Side-chain swaps in a minibinder for p53 and DNA damage-regulated protein 1

The starting design is an 88-residue minibinder that lays its second strand along a strand of its target, p53 and DNA damage-regulated protein 1 from Mucoromycota. All structures and binding outcomes here are computed, and none has been checked by experiment.

Target sequence: MDILPVLEERERIADEILTDKLAIVDYDRKRNSNREALNKLKKELKNESKVWINLGDMFIRMEKDKVQTLVNKDQQHLDSEISKLHENMKEKSTRLEQIEKGNIERMGGFNLKPIEAKDIYNITRMK

Starting design: SGKIIRVTLEDNGLEFILESTSPELAKALIKILIRENPGLVRIPPQEDEAAQQVIRDALAHVDEEDDLTEEQLEAFKQIAEVLVEPKQ

Predicted starting complex, target first:
Amino acid sequence: MDILPVLEERERIADEILTDKLAIVDYDRKRNSNREALNKLKKELKNESKVWINLGDMFIRMEKDKVQTLVNKDQQHLDSEISKLHENMKEKSTRLEQIEKGNIERMGGFNLKPIEAKDIYNITRMK
Amino acid sequence: SGKIIRVTLEDNGLEFILESTSPELAKALIKILIRENPGLVRIPPQEDEAAQQVIRDALAHVDEEDDLTEEQLEAFKQIAEVLVEPKQ
């Protein structure tokens, strides 16, 4: 069996897991920013009925409770997306384990010779 | 110009205000509000001509797509949904 396609698939899955992790970091940053916005609405803007939202090149003045609804909906969406990413990472980790297990079973049927000093030339570079 | 355009809109008797230095962004949000909530969003007389012009442009081009990024479009749709959402 050709080992190169197996190594390529492992690398693809590992890259996908890393991408999922980076996406979780980005979503978590937004969750924290939303939490700070909700705290500001409850504390610093406690007595205001209408507030301004800064969208960069546009500002919107609207009812504070509608802003809280907007931010809370975004929080629920972010929680859902992070949960999906965790499930995806769990599934991809399981696939890596299955690929590793299948690879070990195929190699375990081989009578591999003990590693000698002369055979050690790239093992440490791959670690 | 760098002039701030202030547009006033109403929904179910509640007023909300858009301020922008970009007439195109203001127009885009107004068009989304109108398309997704026809008859629910009321447009009162505006205080200045720049705001009236943005409204006229939005009404004249209500069915035309705007140059929004995917993120901008999604954000504007979420804002529009909340703005016209019943309080119940």

Binder I17 and E19 pair their backbones with target R61 and F59, and both rest against target W52. Binder F16, L18, L29, F76, I79 and L83 cover a nonpolar patch formed by target L55, M58, I60, M62 and L70. Near the binder's end, V82 lies against target K66 and L70, E81 and E85 form salt bridges with target K73, and K87 pairs with target D65. Each design is compared with the working design, the best so far, and swaps are always in the binder.

Would E15Y+I17N+S20I leave the binder holding the target any differently from the starting design?

Result: Yes, far more weakly in the prediction. Originally, binder E15 hydrogen-bonds through its backbone to target K50, I17 lies against target W52 and R61, and S20 hydrogen-bonds to the backbone of target D57. The variant cannot be placed reliably. Losing the nonpolar isoleucine and the serine hydroxyl may both matter.

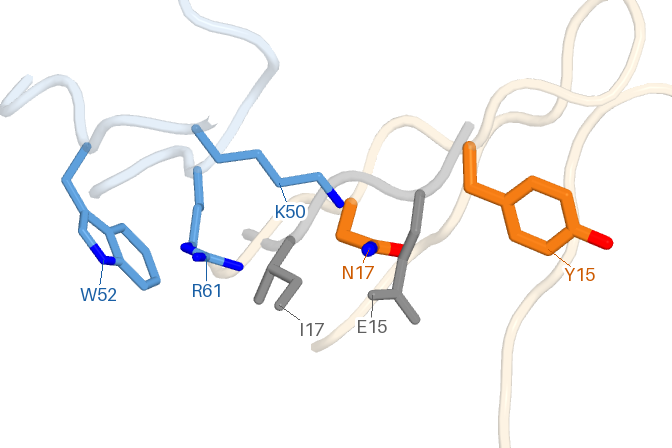
I17N and E15Y overlaid on the earlier pose near target K50, W52 and R61, with old side chains gray, new ones orange and target residues blue. Dashes in these pictures mark polar contacts in a single prediction; only those that persist from model to model count as bonds in the text.

Is A28K+E85K an upgrade over the working design?

Result: No, it is a large predicted downgrade. Binder A28 has no regular target contact, while E85 pairs with target K73. No dependable pose emerges, but a lysine at 85 would plausibly turn that attraction into repulsion.

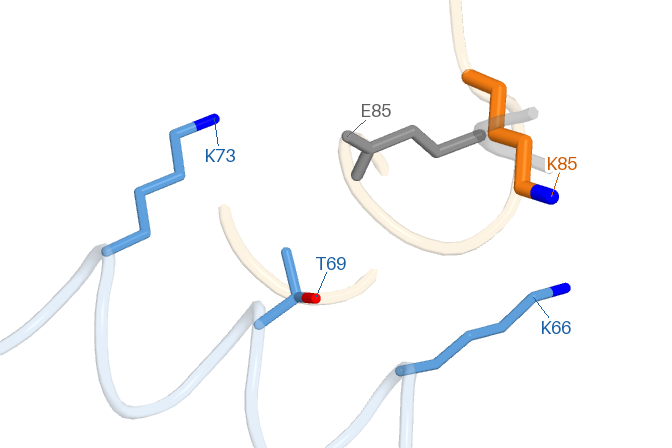
E85K with target K66, T69 and K73.

Suppose I17V+E19M+L29V were introduced. What would happen to binding?

Result: It would probably weaken greatly. Binder I17 and E19 lean on target W52, and L29 meets target M58. The new contacts are uncertain, though the shorter valines may leave these surfaces less well covered.

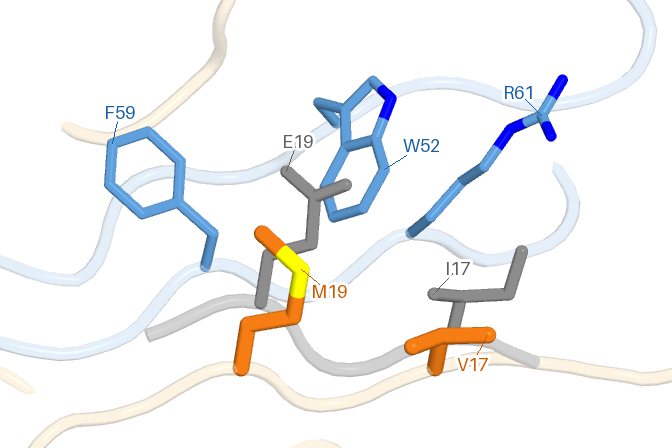
I17V and E19M with target W52, F59 and R61.

Is L18K+E81W+K87R expected to increase affinity for the target?

Result: No; a large decrease is expected. Binder L18 sits against target I60, while E81 and K87 pair with target K73 and D65. The variant has no trustworthy pose. Putting a charge on the nonpolar patch and removing an acid beside target K73 are both possible causes.

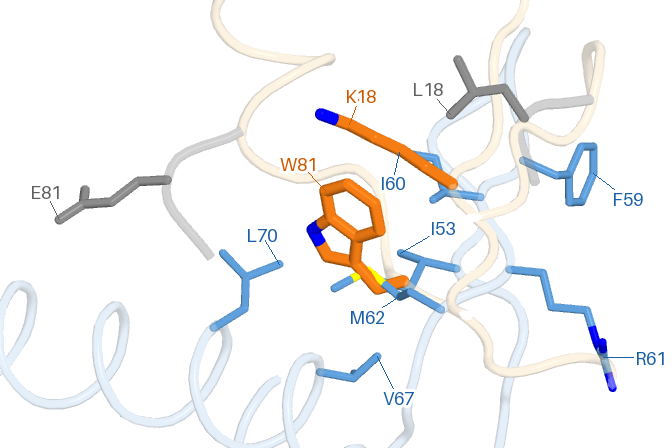
E81W and L18K overlaid on the earlier pose, with target F59, I60, M62 and L70.

Would L18I+E85W make the binder bind any differently from the working design?

Result: Yes, it is predicted to bind far more weakly, with no clear placement. Isoleucine branches closer to the backbone than binder L18 and may fit target I60 differently. Tryptophan also cannot replace the salt bridge from binder E85 to target K73.

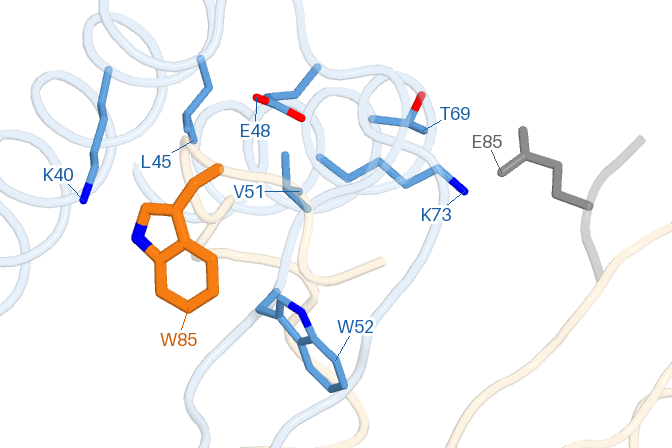
E85W overlaid on the earlier pose, with target residues including W52, T69 and K73.

Is L18I+L83Q an upgrade for binding?

Result: No, it is a steep computed downgrade. Binder L18 and L83 cover target I60 and M62, and the new arrangement is unresolved. Polar glutamine may suit the methionine poorly, but L18I is shared with the previous design and could also be responsible.

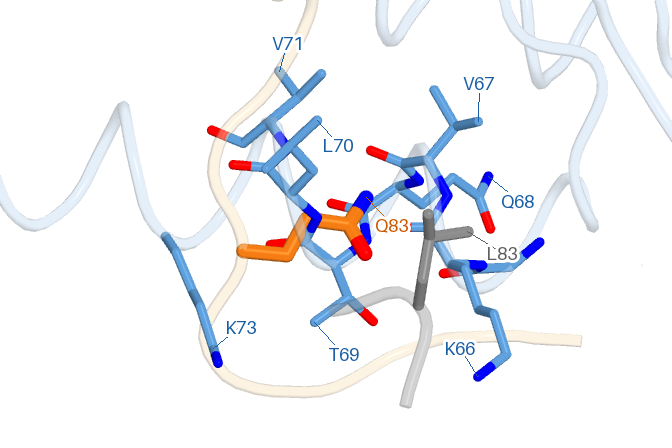
L83Q overlaid on the earlier pose, with target K66, V67 and L70.

Suppose the binder carried E15L+K87N. How would its binding change?

Result: It would probably weaken, though the predicted loss is less severe than the preceding ones. Binder E15 reaches target K50 through its backbone, and K87 pairs with target D65. Both swaps remove a charge, but without a reliable pose the cause stays open.

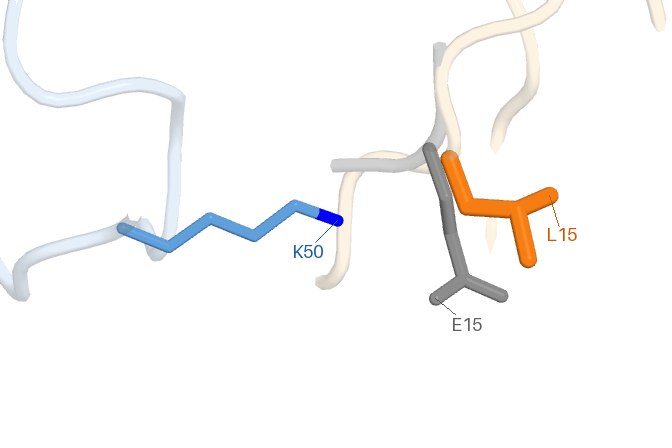
E15L overlaid on the earlier pose beside target K50.

Is L25K+E70D+K77D expected to raise affinity?

Result: No; a sharp decrease is expected. Binder L25 rests against target D57, whereas E70 and K77 have no lasting target contact. Lysine might seem a natural partner for that aspartate, yet no convincing pose appears. Aspartates tend to destabilize helices, so the binder's third helix may suffer.

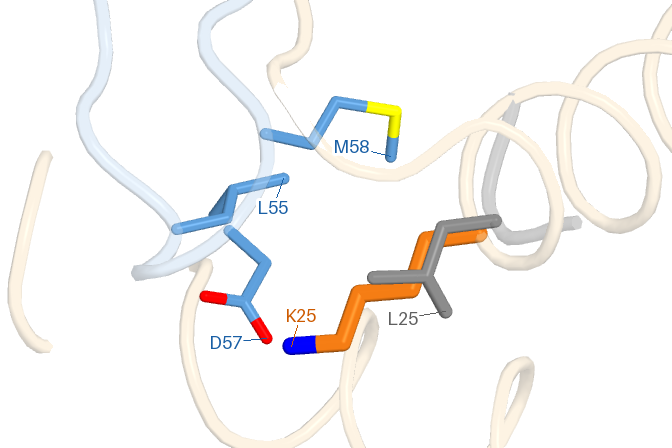
L25K overlaid on the earlier pose, with target L55, D57 and M58.

Would Q78F+L83V leave the binder gripping the target any differently?

Result: Yes, much more weakly as modelled. Binder Q78 only grazes target L70, while L83 lies against target M62. The variant's position is uncertain. Valine is shorter than leucine and less comfortable in a helix, which could contribute.

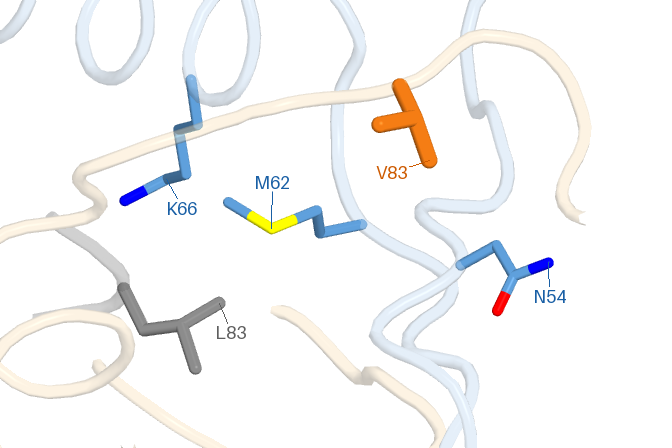
L83V overlaid on the earlier pose, with target N54, M62 and K66.

Is A26L+K87Y an upgrade over the working design?

Result: Yes, it is a predicted upgrade, and both swaps enter the working design. Binder L26 just brushes target M58, as the alanine does. Binder Y87 gives up the salt bridge to target D65 without finding a stable partner, and V82 loses its backbone hydrogen bond to target K66. These contacts do not explain the gain.

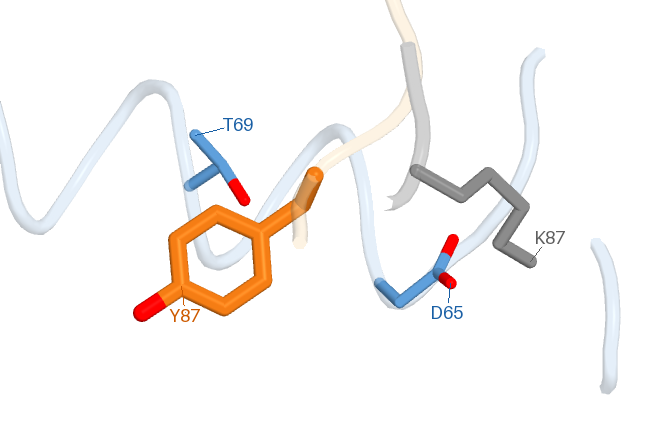
K87Y with target D65 and T69.

Suppose I79M+E81D+L83F were added. What would happen to binding?

Result: It would probably weaken severely, and no reliable pose is predicted. Binder I79 nestles among target L55, I60 and L70, L83 meets target M62, and E81 now hardly reaches target K73. The swaps at 79 and 83 stay nonpolar, so shape may matter there, although the aspartate could also unsettle the helix.

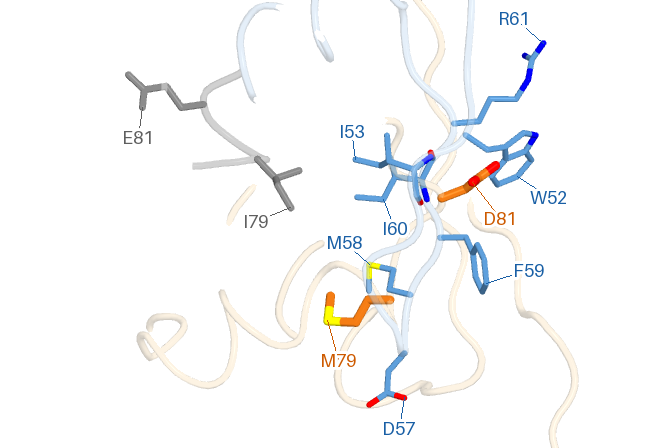
I79M and E81D overlaid on the earlier pose, with target M58, F59 and I60.

Is L14H+E15D+I17W expected to increase affinity?

Result: No; a decrease is expected. Binder H14 keeps the leucine's contact with target E63 and adds a hydrogen bond to it. Binder D15 retains the backbone bond to target K50, and W17 still meets target W52 and R61. Nothing in these contacts accounts for the loss.

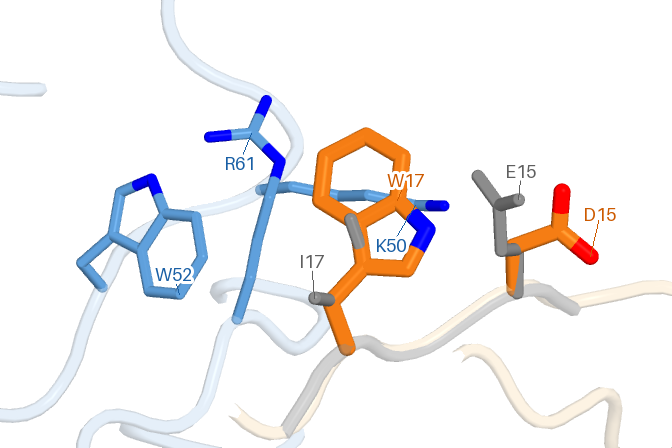
I17W and E15D with target K50, W52 and R61.

Would F16V+L29F make the binder bind any differently from the working design?

Result: Yes, more strongly in the prediction, and both swaps are carried forward. Binder V16 gives up the phenylalanine's contact with target M62 and only skims target I60 and R61. Binder F29 extends from target M58 to I60, F76 gains target L55, and V82 recovers its backbone bond to target K66. Shrinking one side chain while enlarging another may let the nonpolar face settle better.

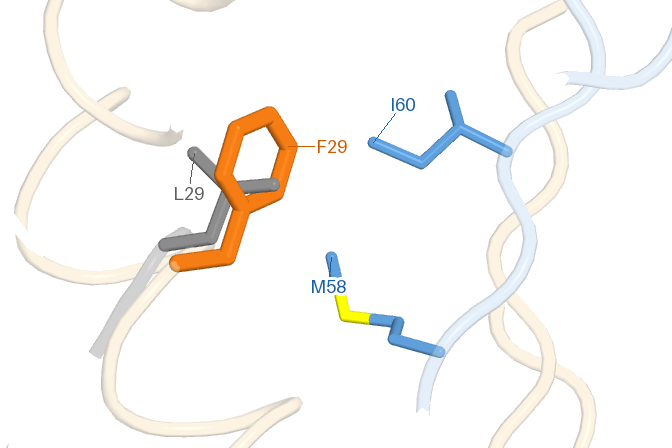
L29F with target M58 and I60.

Is F29L+E74R+V84R an upgrade for binding?

Result: Yes, it is a computed upgrade and becomes the working design. Binder E74 has no steady partner, but R74 forms a salt bridge with target D74 and both hydrogen-bonds to and rests against target H77. Binder Q78 settles against target L70 and K73, and E81 pairs with target K73 again.

The restored binder L29 keeps target M58 but loses I60, F76 loses target L55, and I79 loses target L55 and I60. Binder position 84 has no steady contact before or after. The arginine at 74 plausibly anchors the third helix, though no design tests it alone.

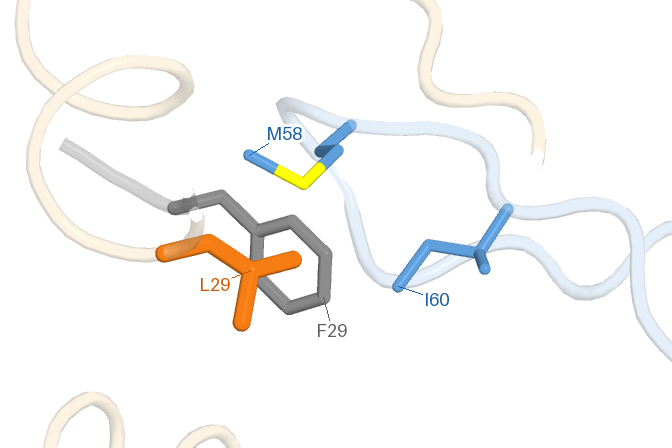
F29L with target M58 and I60.

Suppose E19V+L29W were introduced. What would binding do?

Result: It would probably weaken. Binder V19 preserves the contact with target W52 and the backbone pairing with target F59, while W29 reaches target I60 as well as M58. Binder I79 gains target M62, but Q78 loses target K73. The bulky tryptophan may shift the third helix, although these contacts give no clear cause.

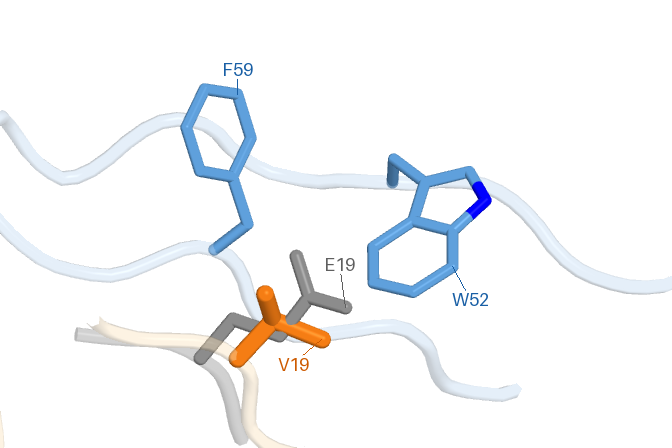
E19V with target W52 and F59.

Is R6L+V82L expected to increase the binder's affinity?

Result: No; a large decrease is expected. Binder L6 loses the arginine's faint contact with target W52. Binder L82 keeps the backbone bond to target K66 and still meets target T69 and L70, but no longer nestles against target K66 and K73. Binder Q78 and E81 also lose their hold on target K73, and E19 leaves target W52. The longer leucine may push the helices apart, though R6L could share the blame.

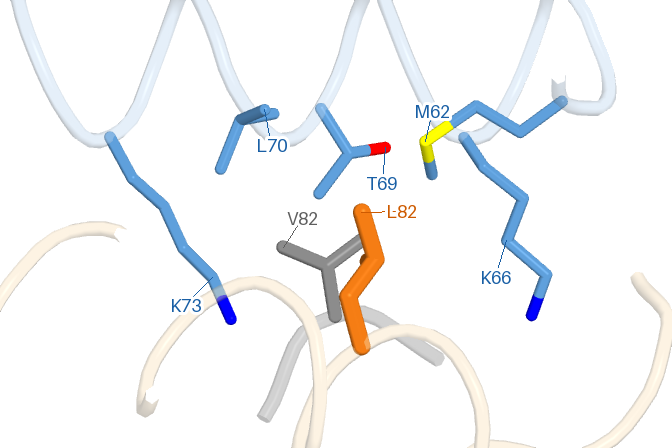
V82L with target M62, K66, T69, L70 and K73.

The best design overall is the starting design with F16V+A26L+E74R+V84R+K87Y. It is predicted to bind far better than the start, with a confidently modelled interface.

Final design: SGKIIRVTLEDNGLEVILESTSPELLKALIKILIRENPGLVRIPPQEDEAAQQVIRDALAHVDEEDDLTEEQLRAFKQIAEVLREPYQ

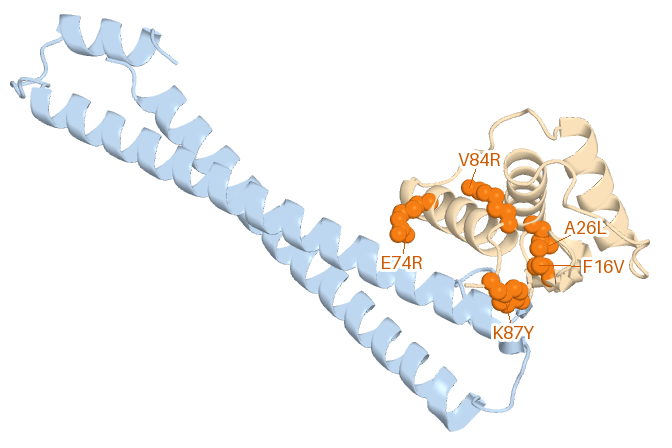
The whole final complex, with the target pale blue, the binder pale orange and side chains that differ from the start as orange spheres.

The predictions favor a binder that pairs its strand with target F59 and R61 and covers the nonpolar surface nearby. That means isoleucine at binder position 17 against target W52, leucine at 18 against target I60, and a small hydrogen-bonding serine at 20 by target D57. Binder L26, L29 and F76 surround target M58 in the final model, and both leucine and phenylalanine at 29 appear in improved designs.

Along the target helix, the predictions favor arginine at binder position 74 for target D74 and H77, isoleucine at 79 for target L70, compact valine at 82, and glutamates at 81 and 85 for target K73. In the final model, binder E15 and E71 also pair with target K50 and K30, and Y87 lies against target D65 and K66.

The predictions disfavor designs that put polar or charged side chains at binder positions 17, 18, 25 or 83, remove the acids facing target K73, or reshape the nonpolar residues at 17, 18, 79, 82 or 83. Every design combines swaps, so each preference for a single position remains an inference.